Design review of a nanobody against the Bkd operon transcriptional regulator

The target was the bacterial Bkd operon transcriptional regulator: MAQSPKLDDTDRRILRELRRDGRLSNARLAEQVGLSATPCWNRVRALEESGVIEGYAALLNQKALGLPDTVLIEVTLERHDDDMLYRFGKALAELPEVMEAYLLTGEYDYLIKVAVAGTQGYEEFLRHKLYKLPGLRHSRSTFVLRTLKRETSVEP

The starting nanobody, numbered sequentially along its chain, was: QVQLVESGGGLVQPGGSLRLSCAASGIDFSEADVGWYRQAPGKQRELVARSIRGEPPDYADSVKGRFTISRDNDKSTVYLQMNSLKPEDTAVYYCNIFEYDAGSFTFDGSWGQGTQVTVSS

A model of the two together, with the target as the first chain:
């Protein structure tokens, strides 16, 4: 197994700038971190190849896409054997409405985050998608009133 | 107190028919989604048929055309008519009811004790 790359201060400055703006040109990024263009490019490429930078993605506006509501759903299964947990989790990952899904320790088995259009869209998802999954015993849902912070990457 | 009482299981020869019933009490049946699941020895429980209020019934591919789910809201009873039975249909059949509470945004499932269906010559 290849060893994890060791990050120096310059690598961390690059990561901080790209975390803030992933569309920075190489020239602008180099300027921000005090490098010439070629060394900057080489460091970014190395961070990408090592997997420290996992990728780049646009942040999408749910309201503009007709899915203005976010619902957090706590899910409990009838049984907790390894096969049931695996199958249910796989099925969740395939649902396009599900933005995030987590297998939990504690009182509930899963927490999922879904995007829907109003309470009607929520009920449609529940009845026709989530409820159809085998092994569901209970779910409880909380509508998100406002998103106060949306951060996709940890601080480097 | 939601109580589900299944009946109608038994031993039947291949090609035969059975009608399962599930009587519910302690629930607003007209607002509930109801269904039948089955579990064969050594296998996982699987959906057989489901009746969602205001929707066409949903069936597993293996039973389409042979099984029919129906419900009688006045009697708080869901039925499964099983025709052209095959040995592969041998299982414990479970009635299931999910009730949605709009005030708390919760779905709760209730399951019956199961009724044995055995298809054997």
């Amino acid at each position: 197994m290849a060893q994890s790359p060791k990050l120096d201060d310059t690598d961390r400055r690059i990561l901080r700038e790209l975390r803030r703006d992933g569309r920075l040109s190489n020239a602008r990024l180099a300027e921000q971190v005090g490098l010439s263009a070629t060394p900057c490019w080489n460091r970014v490429r190395a961070l990408e190849e090592s997997g420290v930078i996992e990728g780049y993605a646009a942040l999408l506006n749910q309201k503009a896409l007709g899915l203005p509501d976010t619902v957090l759903i706590e899910v409990t299964l009838e049984r907790h054997d390894d096969d049931m947990l695996y199958r249910f989790g796989k099925a969740l990952a395939e649902l396009p409405e599900v933005m995030e899904a987590y297998l939990l320790t504690g009182e509930y088995d899963y927490l999922i985050k879904v995007a829907v259009a109003g309470t009607q869209g929520y009920e449609e998802f529940l009845r026709h998608k989530l409820y159809k999954l085998p092994g569901l015993r209970h779910s409880r849902s909380t509508f998100v009133l406002r998103t106060l912070k949306r951060e996709t990457s940890v601080e480097p | 107190q939601v109580q589900l009482v299944e009946s109608g299981g038994g031993l039947v020869q291949p090609g035969g028919s059975l009608r399962l019933s599930c009587a519910a009490s302690g629930i607003d049946f007209s607002e509930a989604d109801v269904g039948w699941y089955r579990q064969a020895p050594g296998k996982q429980r699987e959906l057989v048929a489901r009746s969602i209020r205001g929707e066409p019934p949903d069936y597993a591919d293996s039973v389409k055309g042979r099984f029919t789910i129906s419900r009688d809201n006045d009697k708080s009873t869901v039925y499964l008519q099983m025709n052209s039975l095959k040995p592969e249909d041998t299982a414990v059949y479970y009635c299931n009811i999910f009730e949605y509470d709009a005030g708390s945004f919760t779905f709760d499932g209730s399951w019956g004790q199961g009724t044995q269906v055995t298809v054997s010559s």

Every structure and binding outcome described here was predicted by computation, and none was measured.

The first variant, T106D in CDR3, was a poorer predicted binder than the starting design. The binder's Thr106 had rested against the target's His138 and Arg140, and with aspartate the complex could not be modelled with confidence. A negative charge beside arginine looks attractive, but it may not have made up for the threonine's packing.

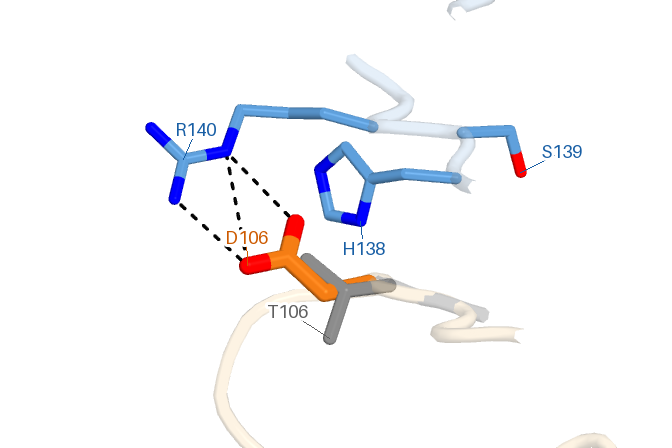
T106D beside the target's His138, Ser139 and Arg140, with the old side chain gray, the new one orange and target residues blue. Dashes in these pictures mark polar contacts in a single prediction; the text goes by what most predictions agree on, which may be fewer bonds.

Changing F98Y and D108G together, both in CDR3, gave a predicted loss. The binder's Phe98 had packed against the target's Tyr131 and Leu136, while its Asp108 hydrogen-bonded to the target's His138. No reliable pose emerged. Either a hydroxyl in a nonpolar contact or the removal of a hydrogen-bonding side chain could have been responsible.

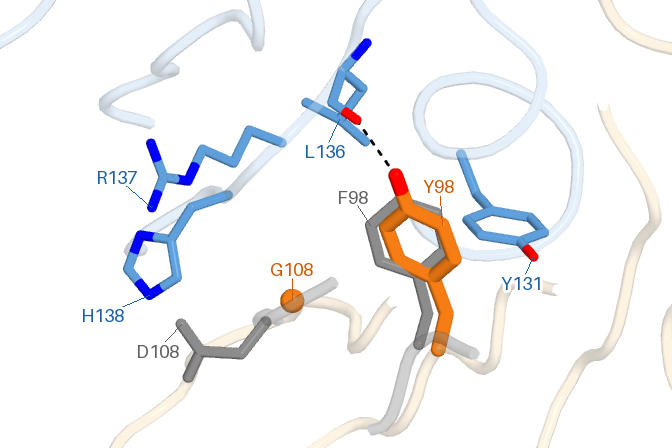
F98Y and D108G with the target's Tyr131, Leu136, Arg137 and His138.

With F107I and G109D in CDR3, predicted binding was much weaker. The binder's Phe107 and Gly109 had paired backbone to backbone with the target's strand residues Ser139 and Arg137, and the phenylalanine also touched the target's Leu126. The variant's placement was uncertain. A branched or charged side chain may have disturbed the pairing, but the two effects could not be separated.

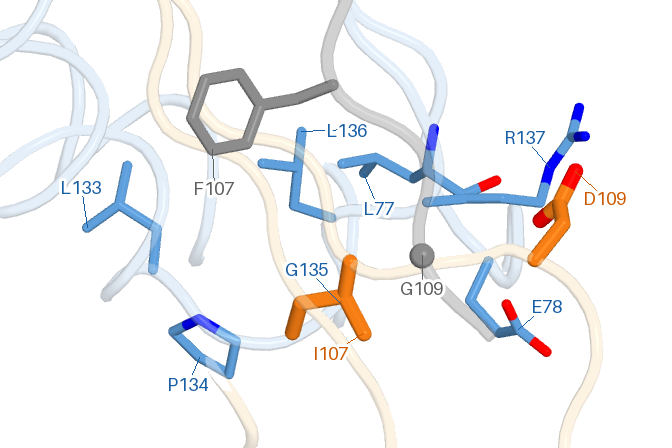
F107I and G109D laid onto the earlier pose, near the target's Pro134, Leu136 and Arg137.

The variant carrying D33Y in CDR1 and F98L in CDR3 was inferior by the score. The binder's Asp33 had formed a salt bridge with the target's Arg127 and contacted its Tyr131, against which the binder's Phe98 also lay. Tyrosine could not keep that bridge and leucine offered less packing surface, though without a dependable model neither could be singled out.

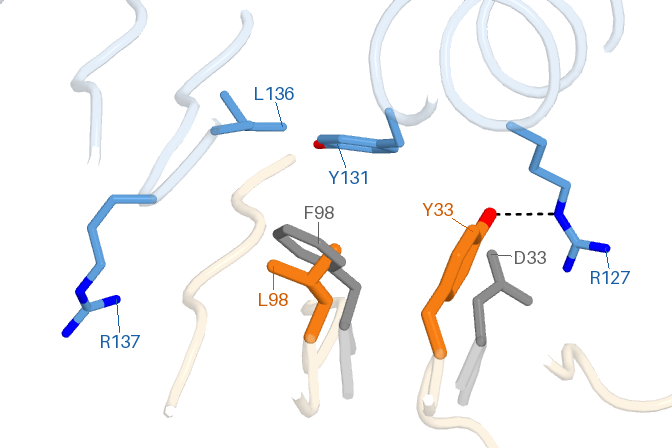
D33Y and F98L with the target's Arg127, Tyr131 and Leu136.

D33K alone brought a large predicted loss. It put a positive charge where the binder's aspartate had paired with the target's Arg127, and no convincing complex was found. Turning attraction into repulsion was the likely cause, suggesting that this site favored an acid.

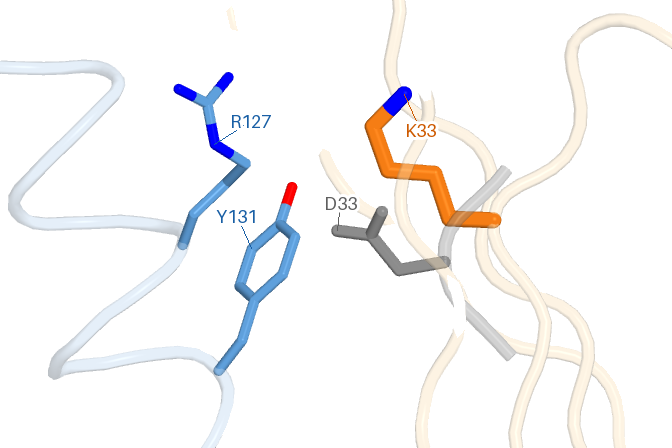
D33K beside the target's Arg127 and Tyr131.

R53M, in CDR2, left predicted binding about the same and was not kept. The binder's Arg53 had been close to the like-charged Arg127 of the target, whereas methionine made no lasting contact. That repulsion had apparently cost little.

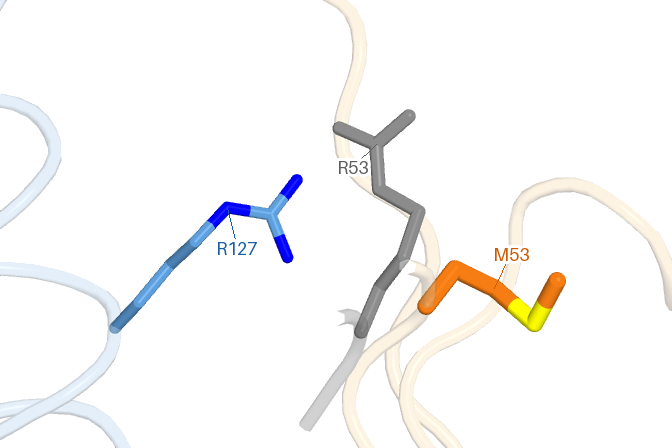
R53M near the target's Arg127.

Combining F107P and D108H in CDR3 produced a far poorer predicted binder, with no trustworthy pose. Proline lacks a backbone amide hydrogen, so it probably disrupted the pairing of the binder's residue 107 with the target's Ser139. Histidine also replaced the aspartate that had hydrogen-bonded to the target's His138, and may have shared the blame.

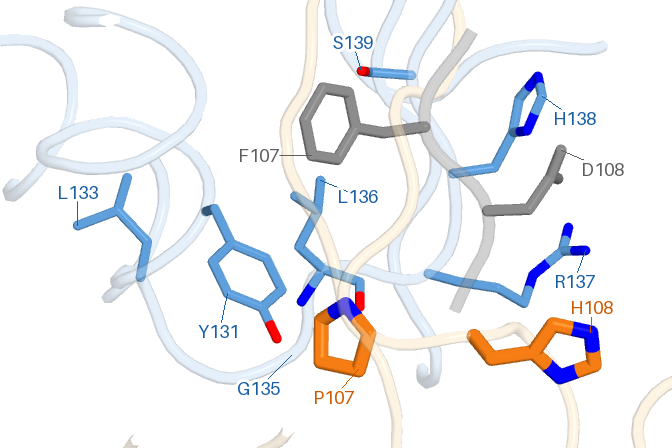
F107P and D108H laid onto the earlier pose, near the target's Arg137, His138 and Ser139.

Y100G, also in CDR3, was markedly inferior by the score. The binder's Tyr100 had lain against Tyr122, Glu123 and Leu126 on a target helix. Glycine left nothing to cover that surface and probably loosened the loop, and the binding position became unclear.

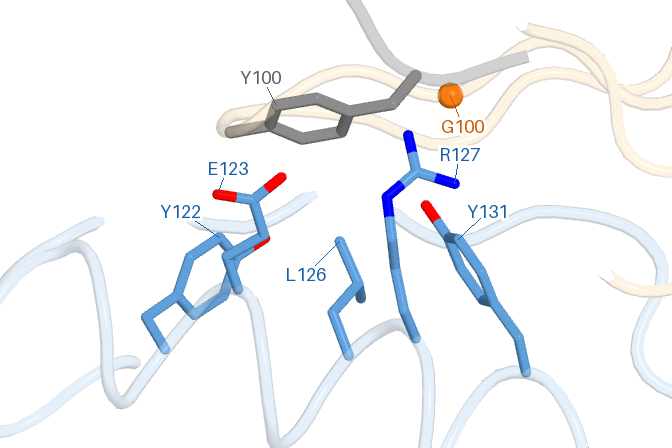
Y100G facing the target's Tyr122, Glu123 and Leu126.

Predicted binding was essentially unchanged by I52F in CDR2. The binder's isoleucine had packed on the target's Arg127, and phenylalanine reached His128 and Tyr131 as well. Elsewhere, the binder's Phe107 and Asp108 gained packing against the target's Leu136 and His138, respectively. The extra contact brought no evident benefit, and the change was dropped.

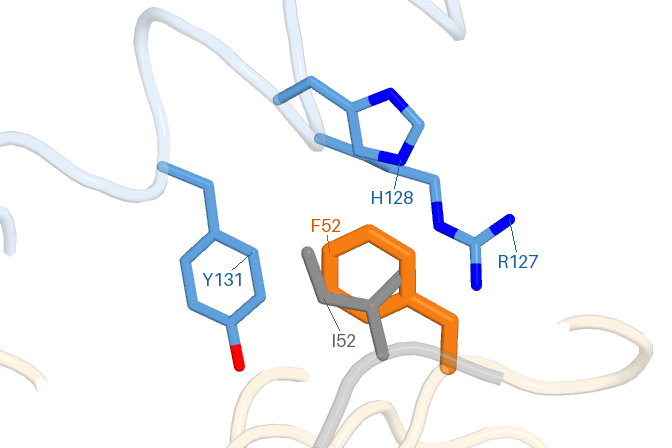
I52F against the target's Arg127, His128 and Tyr131.

F107L in CDR3 was likewise level by the score and was set aside. Leucine kept the backbone pairing with the target's Ser139, packed on its Tyr131 in place of Leu126, and added a backbone hydrogen bond with its His138. The binder's Thr106 lost contact with the target's Arg140. An aromatic ring thus seemed dispensable at position 107.

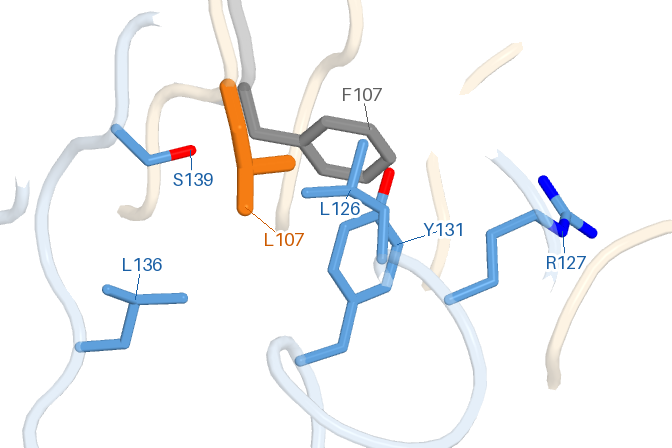
F107L among the target's Leu126, Tyr131 and Ser139.

E31W in CDR1 led to weaker predicted binding. The binder's Glu31 had no consistent contact with the target, and the tryptophan variant could not be placed reliably, so the contacts did not explain the loss.

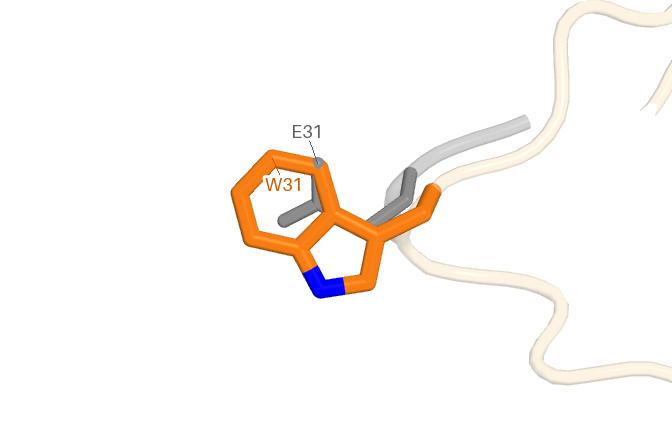
E31W, with no target residue close enough to be drawn.

A large predicted loss followed T106V in CDR3. Valine has nearly the shape of the threonine that had packed on the target's His138 and Arg140, yet it yielded no credible pose. Since aspartate had also lost ground here, the binder's threonine may have mattered for its combination of branching and a hydroxyl, although no hydrogen bond to the target was seen.

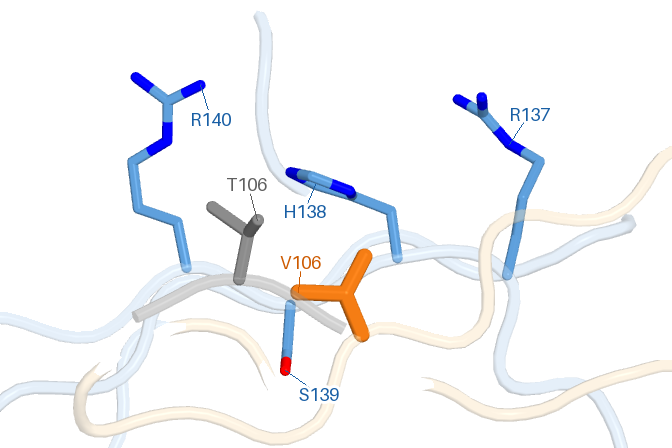
T106V laid onto the earlier pose, beside the target's His138, Ser139 and Arg140.

Pairing V34L in CDR1 with F107A in CDR3 gave a predicted gain, and this variant replaced the starting design as the running best. The binder's Val34 had only grazed the target's Tyr131, and Leu34 made no regular contact. Ala107 kept the pairing with the target's Ser139, traded packing on Leu126 for Tyr131, and added a backbone hydrogen bond with His138. The binder's framework Tyr37 also gained a hydrogen bond to the backbone of the target's Lys132. A smaller residue may have let the surfaces settle closer, but Leu107 had made similar contacts without a gain, and neither change was tested alone.

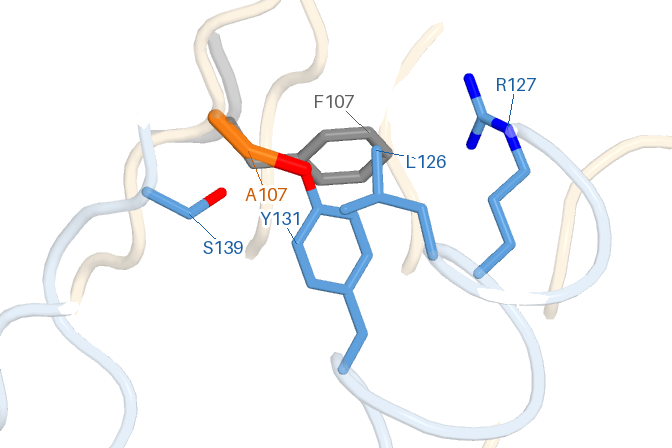
F107A among the target's Leu126, Tyr131 and Ser139.

Adding R53Q in CDR2 and Y100E in CDR3 to the new running best made predicted binding far weaker and left the pose unresolved. Glutamine removed a positive charge near the target's Arg127, as methionine had done harmlessly. Suspicion therefore fell mainly on Y100E, which took the binder's ring off the target's Tyr122 and Leu126 and put an acid near its Glu123.

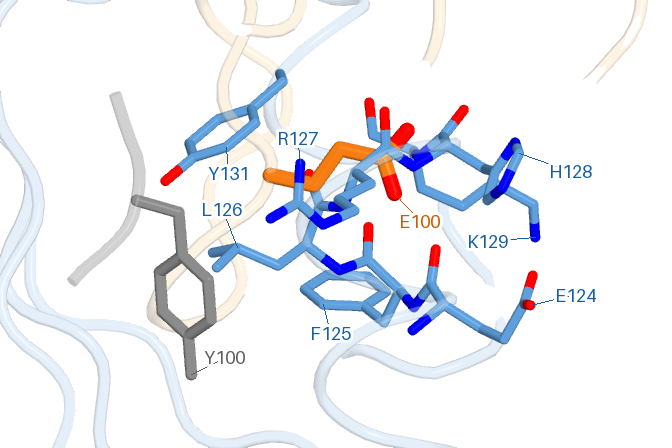
Y100E laid onto the earlier pose, near the target's Glu124, Leu126 and Arg127.

G109A in CDR3 was superior by the score and was carried forward. Alanine preserved the binder's backbone pairing with the target's Arg137 and added packing on its Tyr131, although the binder's framework Gln44 lost a hydrogen bond to the target's Asp83. The methyl group plausibly filled a small gap and steadied the strand, a role less suited to the charged aspartate tried earlier.

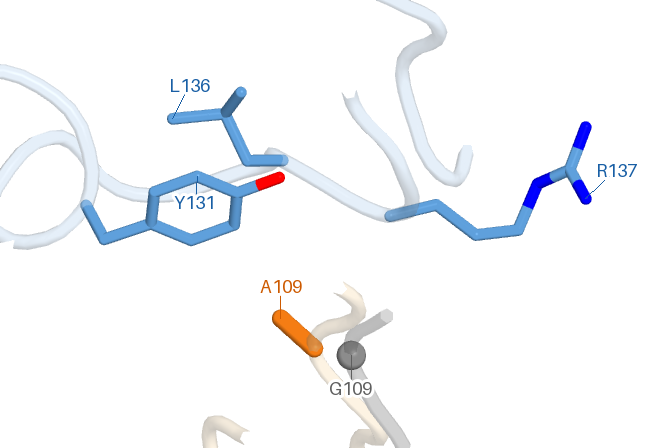
G109A beside the target's Tyr131, Leu136 and Arg137.

With F98M in CDR3, predicted binding was stronger, and the variant became the running best. By then the binder's Phe98 packed on the target's Leu126, Arg127 and Tyr131. Methionine kept those partners, while the binder's Ile52 regained contact with the target's Arg127. The flexible, unbranched chain may have fitted the helix better than a ring. Tyrosine and leucine had been tried only alongside other changes, so they offered no clean comparison.

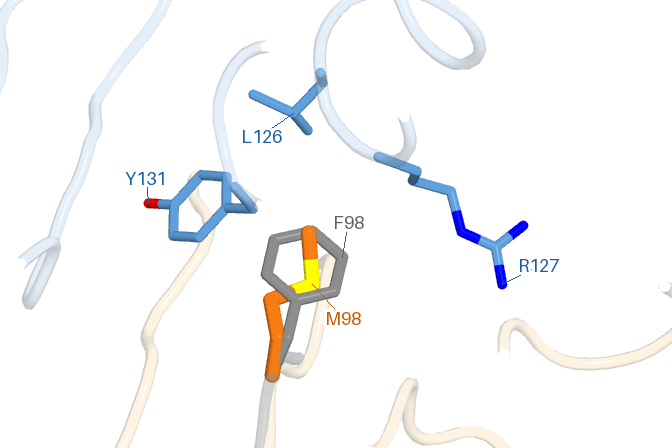
F98M against the target's Leu126, Arg127 and Tyr131.

D33F in CDR1 together with Y100K in CDR3 made a much poorer predicted binder and was discarded. The changes removed the binder's salt bridge to the target's Arg127 and its aromatic packing on the target's Tyr122, Glu123 and Leu126. The prediction settled on no firm arrangement, and earlier losses at both positions suggested that either change could have done harm.

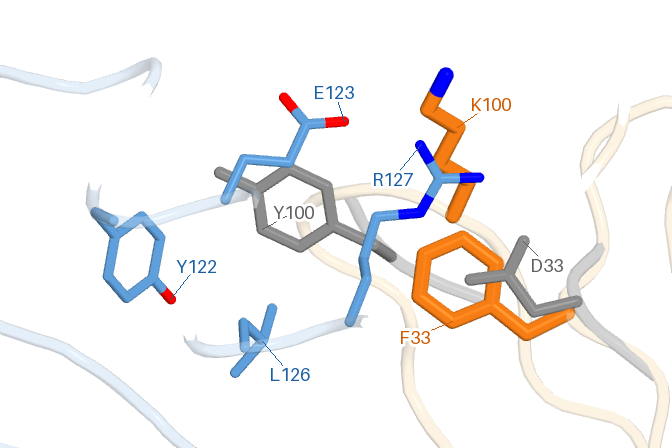
Y100K and D33F laid onto the earlier pose, near the target's Tyr122, Glu123, Leu126 and Arg127.

The best design overall carried V34L, F98M, F107A and G109A. It was a far better predicted binder than the start, though its modelled interface was only moderately confident.

Its sequence was: QVQLVESGGGLVQPGGSLRLSCAASGIDFSEADLGWYRQAPGKQRELVARSIRGEPPDYADSVKGRFTISRDNDKSTVYLQMNSLKPEDTAVYYCNIMEYDAGSFTADASWGQGTQVTVSS

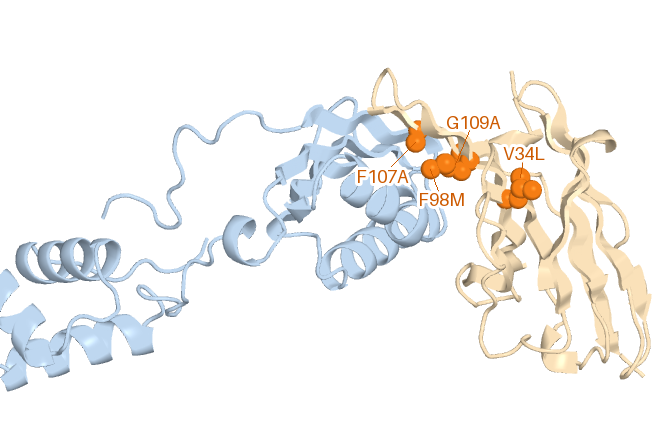
The whole final complex, with the target pale blue, the binder pale orange and the side chains that differ from the start as orange spheres.

Taken together, the predictions favored a CDR3 that paired its backbone, at positions 105, 107 and 109, with the target's Ser141, Ser139 and Arg137 while covering the helical surface from Tyr122 to Tyr131. The preferred binder side chains were small and nonpolar at 107 and 109, next to the target's Tyr131, with flexible methionine at 98, aromatic tyrosine at 100 and threonine at 106. The binder's Phe105 packed on the target's Tyr122 and Phe143 but was never varied, and its Asp108, hydrogen-bonded to the target's His138, was replaced only in losing pairs.

Outside CDR3, the predictions favored aspartate at binder position 33, opposite the target's Arg127. Untested support came from salt bridges joining the binder's Asp58 and Arg45 to the target's Lys132 and Glu78, respectively, and from framework Tyr37 and Trp111 near the target's Pro134. Binder positions 52 and 53 tolerated the single changes tried, without benefit. The predictions argued against losing the acid at 33 or the ring at 100, against aspartate or valine at 106 and against tryptophan at 31. More tentatively, because they came in pairs, they also disfavored proline or isoleucine at 107 and aspartate at 109.